Engineer: The target is the zinc-dependent sulfurtransferase SufU: MSDLNQLYSEVIMEHYENSPHRRELKDATHKERGHNPLCGDDITIYLKMNGDIIEDASFTGHGCAISQASTSMMIDLIKGKDKKEALRLVQEFIDMIHKKDVNLDELGDAQVLHGVSDFPARVKCALLAWKTLQEIL
The starting minibinder is: SPLMRELRRLMERLVRLAQELLEKGKISDIDLLKVIPLMYYYDRHMERIRNGDTKNAEEIARALIEAARELIPILKRLQ

Predicted starting complex, target first:
């Protein structure tokens, strides 16, 4: 496997296997469950909001590797952002998965999930956390 | 260019093979995670070329071809 593909495979796997965000957040101000019956994903997103700022975020649950890596990447991206900016980034990610033109560089590690667009059966796995966050905010 | 035609051929073959395995339930999510980054890099490379950015294009194409040539046999064993 080439060095480039190996590197990005390792980033996705690190998010899936070793996310620092996979924990319950006991002082969460907001909490929302996302469930995808097609792939069996069942995640809960926790936020600690300070005014409009996402001060901390985490997730628990279970699901496929794509949904868990996507959740971890989302939290890396939106933590520390205000609600308005986080919602803007969420919409850019959703647009990316639906093959619309977006600024991929703004999406951090999550931009690599653009490749999911070629696998319709896994699109909902990639989107679950982001749509769940939309419900919270 | 002959290099770009070979890249497109290999990437189309890789995607078709991965899609077929996924439809038949023969590819794990972990194995699919090996294909997804390569598709991202390929799509990004093709977009840069369409926009006139050919810096390092040959080097990038060769790296993508090498990666596709490594993955295709792995996926074929899952058929």
């Amino acid at each position: 496997m080439s060095d480039l593909n190996q590197l990005y495979s390792e980033v996705i796997m690190e998010h899936y296997e070793n996310s620092p965000h996979r924990r319950e957040l006991k002082d969460a101000t907001h909490k929302e469950r996302g469930h995808n019956p097609l792939c069996g994903d069942d995640i809960t997103i926790y936020l600690k909001m300070n005014g409009d700022i996402i001060e901390d975020a985490s997730f628990t649950g279970h699901g496929c590797a794509i949904s868990q890596a996507s959740t971890s990447m989302m939290i890396d991206l939106i933590k520390g952002k205000d609600k308005k900016e986080a919602l803007r980034l969420v919409q850019e990610f959703i647009d990316m998965i639906h093959k619309k033109d977006v600024n991929l560089d703004e999406l951090g590690d999550a931009q690599v999930l653009h490749g999911v667009s070629d696998f319709p059966a896994r699109v909902k796995c990639a989107l679950l956390a982001w749509k769940t966050l939309q419900e919270i905010l | 260019s002959p290099l770009m035609r070979e890249l497109r051929r290999l990437m189309e073959r890789l995607v078709r093979l991965a899609q077929e395995l996924l439809e038949k339930g023969k590819i794990s999510d972990i194995d699919l995670l090996k294909v997804i980054p390569l598709m991202y890099y390929y799509d990004r490379h093709m977009e840069r070329i369409r926009n006139g950015d050919t810096k390092n294009a040959e080097e990038i194409a060769r790296a993508l071809i090498e990666a596709a040539r490594e993955l295709i046999p792995i996926l074929k064993r899952l058929q």

Analyst: All structures and binding outcomes here are computed, with no measurements behind them.

Engineer: What does Y40H, in the binder's second helix, do to binding?

Analyst: Nothing notable; predicted binding holds steady. Like tyrosine, histidine hydrogen-bonds to target Q111 and touches V112, so either polar ring seems to fit. It also reaches H114 and the Q111 backbone, but the starting design remains the running best.

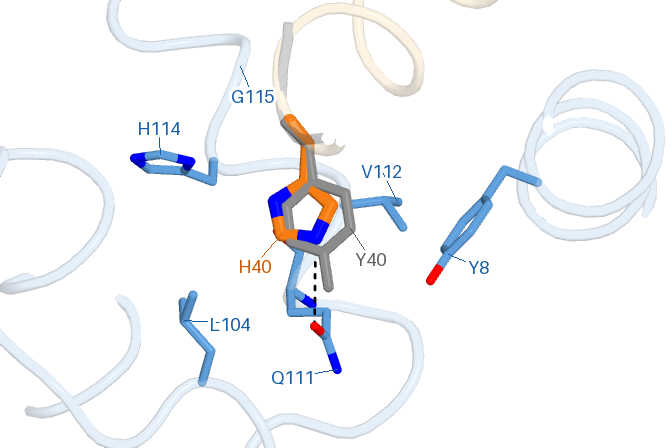
Y40H near target Q111, V112 and H114, with the old side chain gray, the new one orange and target residues blue. Dashes in these pictures mark polar contacts in a single prediction; some don't hold up in repeat predictions, and the text doesn't count them.

Engineer: With I30V in helix 2 and E70F in helix 3, does the binder hold on as well?

Analyst: Yes, just as well in the model. The shorter valine keeps target Y16 but loses M13. Phenylalanine still touches target M1 but cannot make glutamate's backbone hydrogen bonds there, which suggests they matter little. Neither substitution is kept.

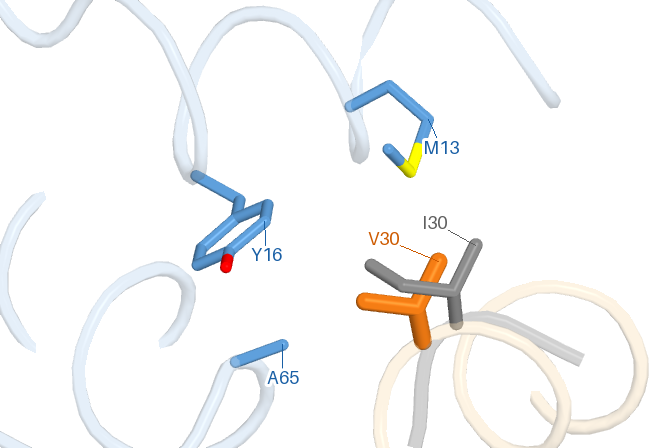
I30V beside target M13, Y16 and A65.

Engineer: Do V15F in helix 1 and R44E in helix 2 do anything to binding?

Analyst: Yes, they are predicted to weaken it. Phenylalanine makes fuller contact with target D118 and F119, but reversing the charge at 44 removes a salt bridge to target D105 and a hydrogen bond to Q111. Binder D29 also loses its salt bridge to target R122. These losses may outweigh the added contact.

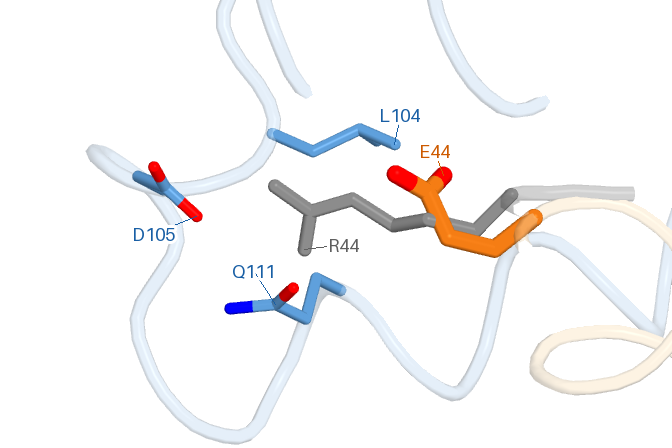
R44E near target L104, D105 and Q111.

Engineer: Is D29Q with L32N, both in helix 2, an upgrade or a downgrade?

Analyst: A large predicted downgrade, with no reliable binding arrangement. The pair removes the charge facing target R122 and puts a polar amide where leucine meets the ring of target F119. Either could be responsible.

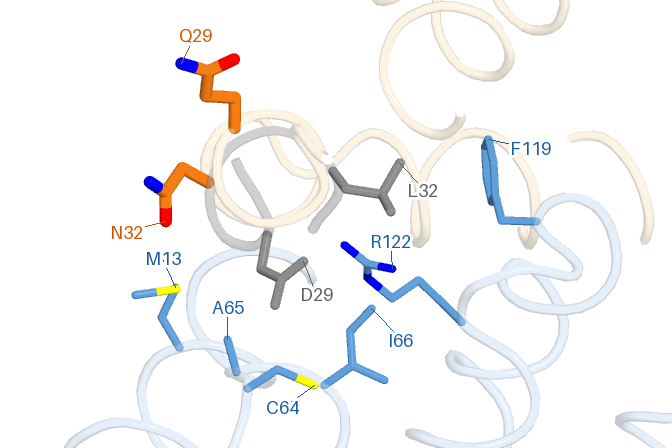
D29Q and L32N laid onto the earlier design's pose, near target C64, I66, F119 and R122.

Engineer: What does L33F, in helix 2, do together with Y40H?

Analyst: It strengthens predicted binding. Phenylalanine keeps leucine's contacts with target I12, A65 and I66 and extends to M13 and Y16, while its backbone hydrogen-bonds to S9. H40 again engages target Q111. Since Y40H alone is neutral, the gain probably comes from the larger ring filling this hydrophobic patch. Both substitutions enter the running best.

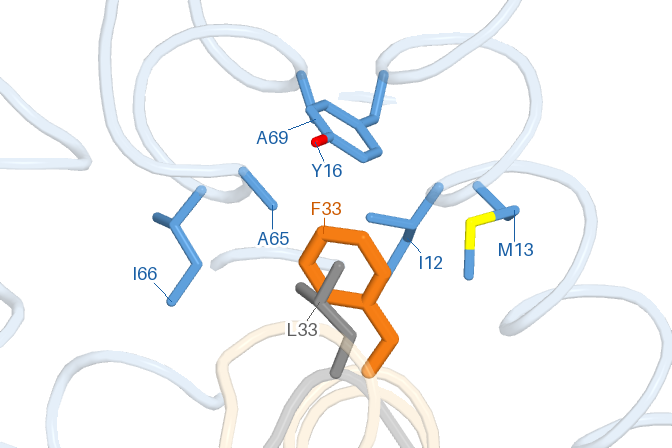
L33F among target I12, M13, Y16, A65 and I66.

Engineer: Does that design hold on as well with K34Q and I36L in helix 2?

Analyst: Yes, the prediction is about level. Residue 34 bonds to target N5 through its backbone, which glutamine does equally well. Leucine preserves isoleucine's hydrophobic contact with target G115, V116 and F119. Neither carries forward.

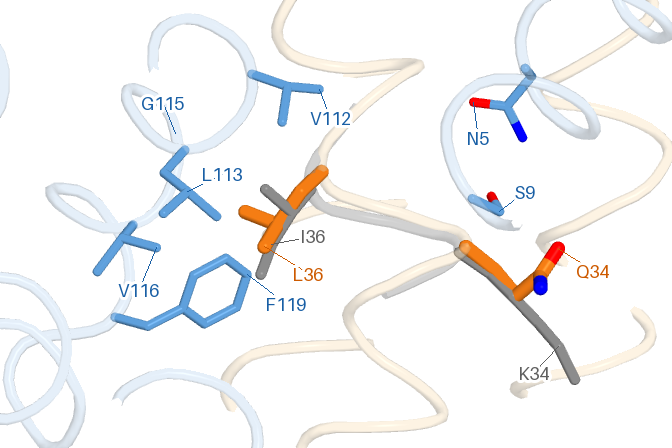
K34Q and I36L with target N5, G115, V116 and F119.

Engineer: Does L38R, further along that helix, do anything at all?

Analyst: Not really; it is computed as neutral. Arginine lies against target N5, replacing a backbone hydrogen bond to that residue. This polar neighbor apparently tolerates a charge, and the running best stays put.

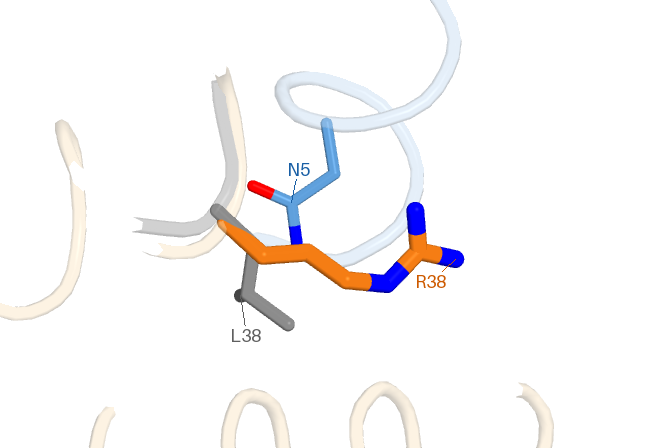
L38R beside target N5.

Engineer: Upgrade or downgrade for D29E in helix 2 with A63V in helix 3?

Analyst: A steep predicted downgrade. Glutamate touches target C64 and keeps the hydrogen bond to the A65 backbone, but loses the one to I66 and the R122 salt bridge. Valine loses alanine's contact with target M1. The longer acid may fit poorly, though the two effects cannot be separated.

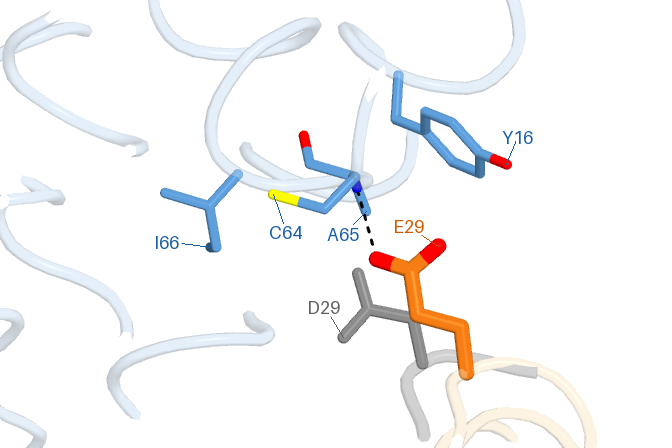
D29E near target C64, A65 and I66, with the old binder laid onto the new pose.

Engineer: What do A18Y in helix 1 and L64N in helix 3 do?

Analyst: They sharply weaken predicted binding, leaving the binder's placement uncertain. Tyrosine may be too bulky where alanine meets target F119. Asparagine replaces a leucine touching target M1 and could also unsettle the binder's own helices.

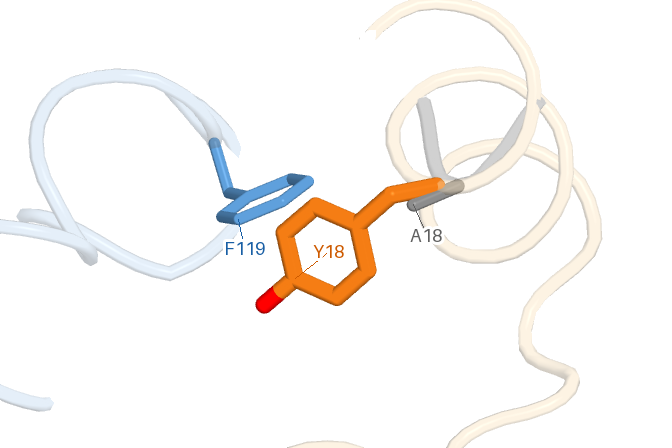
A18Y laid onto the earlier design's pose, beside target F119.

Engineer: Does the binder keep its hold with I30V and I36E in helix 2?

Analyst: No, its predicted hold is far weaker, and no dependable complex emerges. I30V, facing target M13 and Y16, is tolerated in an earlier design, so suspicion falls on I36E. It would bury a charge against target G115, V116 and F119, where leucine is accepted.

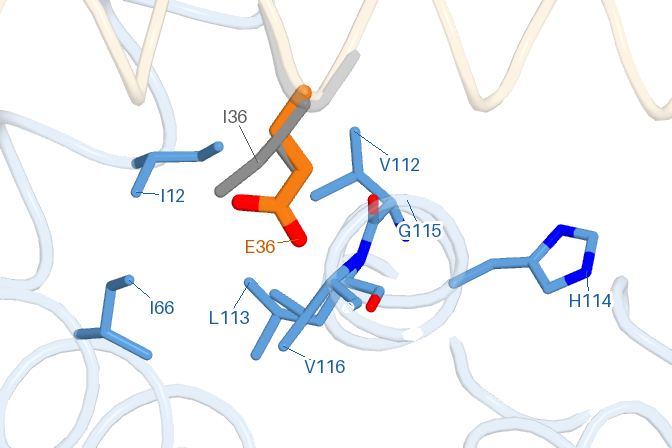
I36E laid onto the earlier design's pose, near target L113, G115 and V116.

Engineer: Do P37V and Y41F, mid-interface on helix 2, affect binding?

Analyst: Yes, they strengthen it in the model. Valine keeps target Y8 and trades I12 and V112 for V11. Phenylalanine keeps L4 and Y8 and trades M1 for L7. Removing proline may regularize the helix, and dropping the hydroxyl may suit this nonpolar surface, but neither is tested alone. The pair joins the running best, even though binder D29 loses its salt bridge to target R122.

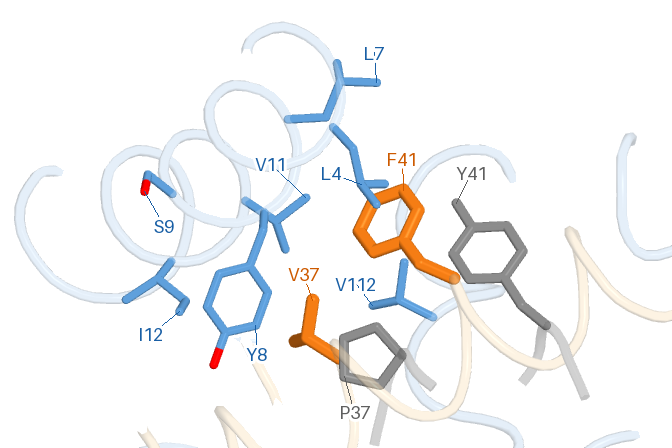
P37V and Y41F against target L4, L7, Y8 and V11.

Engineer: Is D29Q with I30L, at the start of helix 2, an upgrade or a downgrade?

Analyst: A major predicted downgrade. Glutamine hydrogen-bonds to target R122 but gives up aspartate's bond to the A65 backbone. Leucine keeps target Y16 and loses A65, and binder F33 loses target I66. This end of the helix may seat less well.

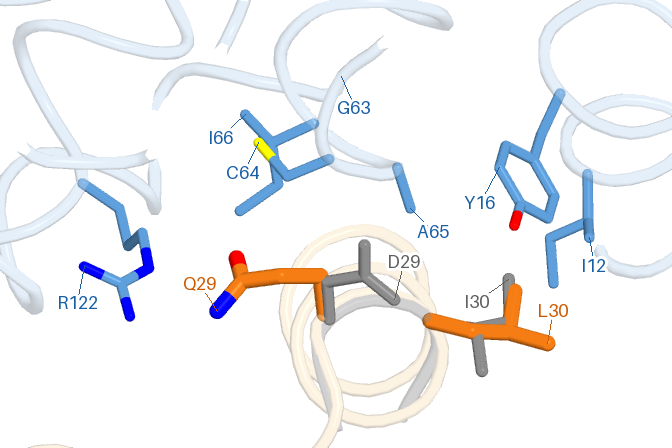
D29Q and I30L near target Y16, C64, A65 and R122.

Engineer: What do Q19I in helix 1 and D29M in helix 2 do?

Analyst: They weaken predicted binding. Isoleucine still touches target F119, and methionine touches C64 and R122. Neither nonpolar side chain can replace the lost hydrogen bonds, from 19 to the target's D118 backbone and from 29 to its A65 backbone, which plausibly explains the decline.

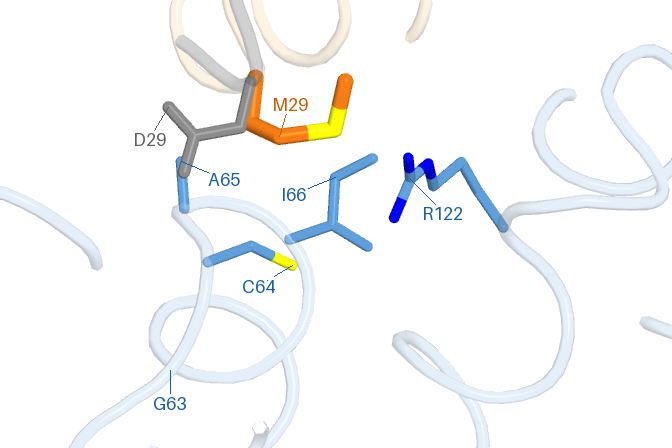
D29M near target C64, A65 and R122.

Engineer: Does it hold on as well with L32D and F41A in helix 2?

Analyst: No, far less well by prediction. Aspartate gains a salt bridge to target R122 but abandons I66 and F119. Alanine only grazes target L4 and loses L7 and Y8. The new charge pair apparently cannot repay so much lost hydrophobic contact.

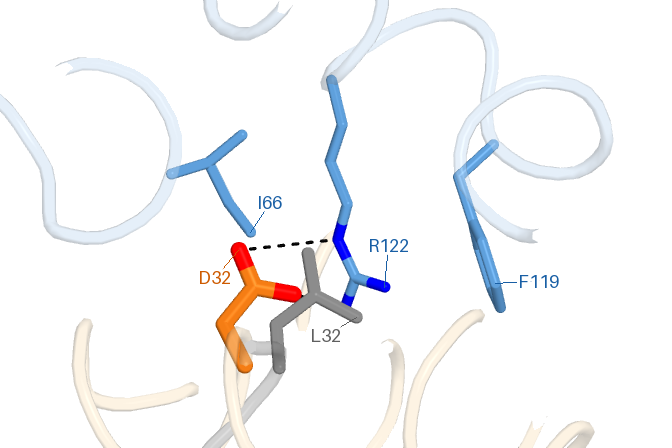
L32D near target I66, F119 and R122.

Engineer: Do Q19K in helix 1 and E59L in helix 3 change anything?

Analyst: Not really; the pair is predicted to be neutral and is not kept. Lysine stays against target D118 and F119 without glutamine's hydrogen bond, while leucine gives up a hydrogen bond to the M1 backbone and most contact there. Neither bond looks essential.

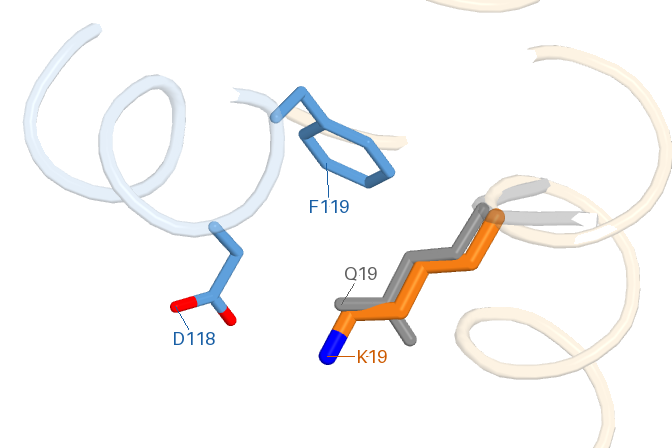
Q19K beside target D118 and F119.

Engineer: Is L22D, in helix 1, an upgrade or a downgrade?

Analyst: A predicted upgrade, and the new running best. Aspartate retains leucine's contacts with target F119 and R122 and adds a salt bridge to R122, while binder F33 regains target Y16. Unlike L32D, it gains the charge pairing without losing a neighbor, which probably explains the benefit.

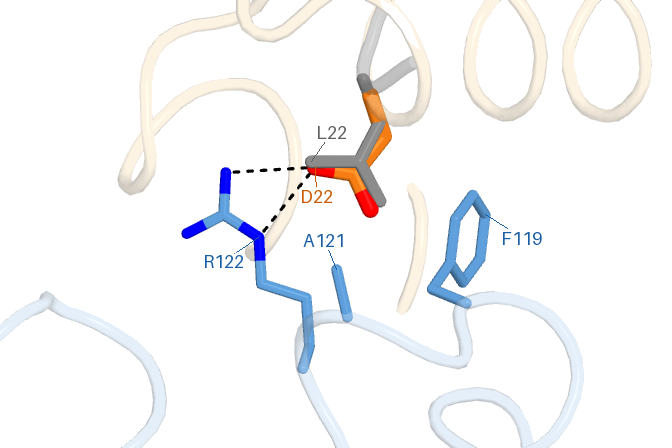
L22D beside target F119, A121 and R122.

Engineer: Which design is best overall?

Analyst: The one carrying L22D, L33F, P37V, Y40H and Y41F, predicted to bind far better than the start, with a confidently modelled interface: SPLMRELRRLMERLVRLAQELDEKGKISDIDLFKVIVLMHFYDRHMERIRNGDTKNAEEIARALIEAARELIPILKRLQ

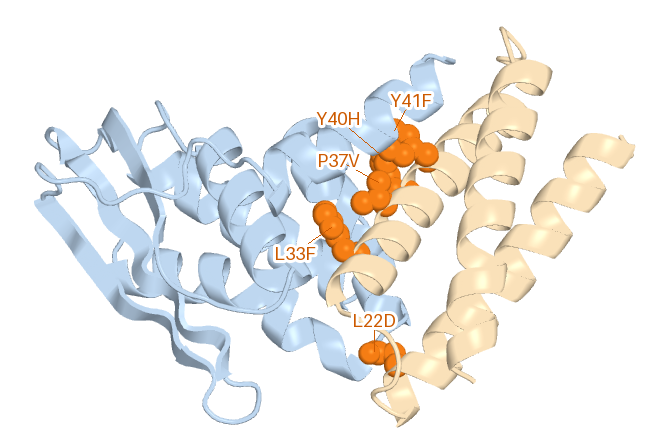
The whole final complex, with the target pale blue, the binder pale orange and side chains that differ from the start as orange spheres.

Engineer: What does this target want from a binder?

Analyst: The predictions favor a hydrophobic face on helix 2. That means an aromatic ring at 33 against target I12, Y16 and I66, leucine at 32 and isoleucine or leucine at 36 against F119, and valine at 37 with phenylalanine at 41 along L4, L7, Y8 and V11.

Around that face, they favor aspartate at 22 for target R122, aspartate at 29 by the A65 backbone, and histidine or tyrosine at 40 by Q111. They argue against polar or charged residues at 32 and 36, longer side chains at 29, bulk at 18, shrinking 41 and an acid at 44, although each of those warnings rests on paired substitutions.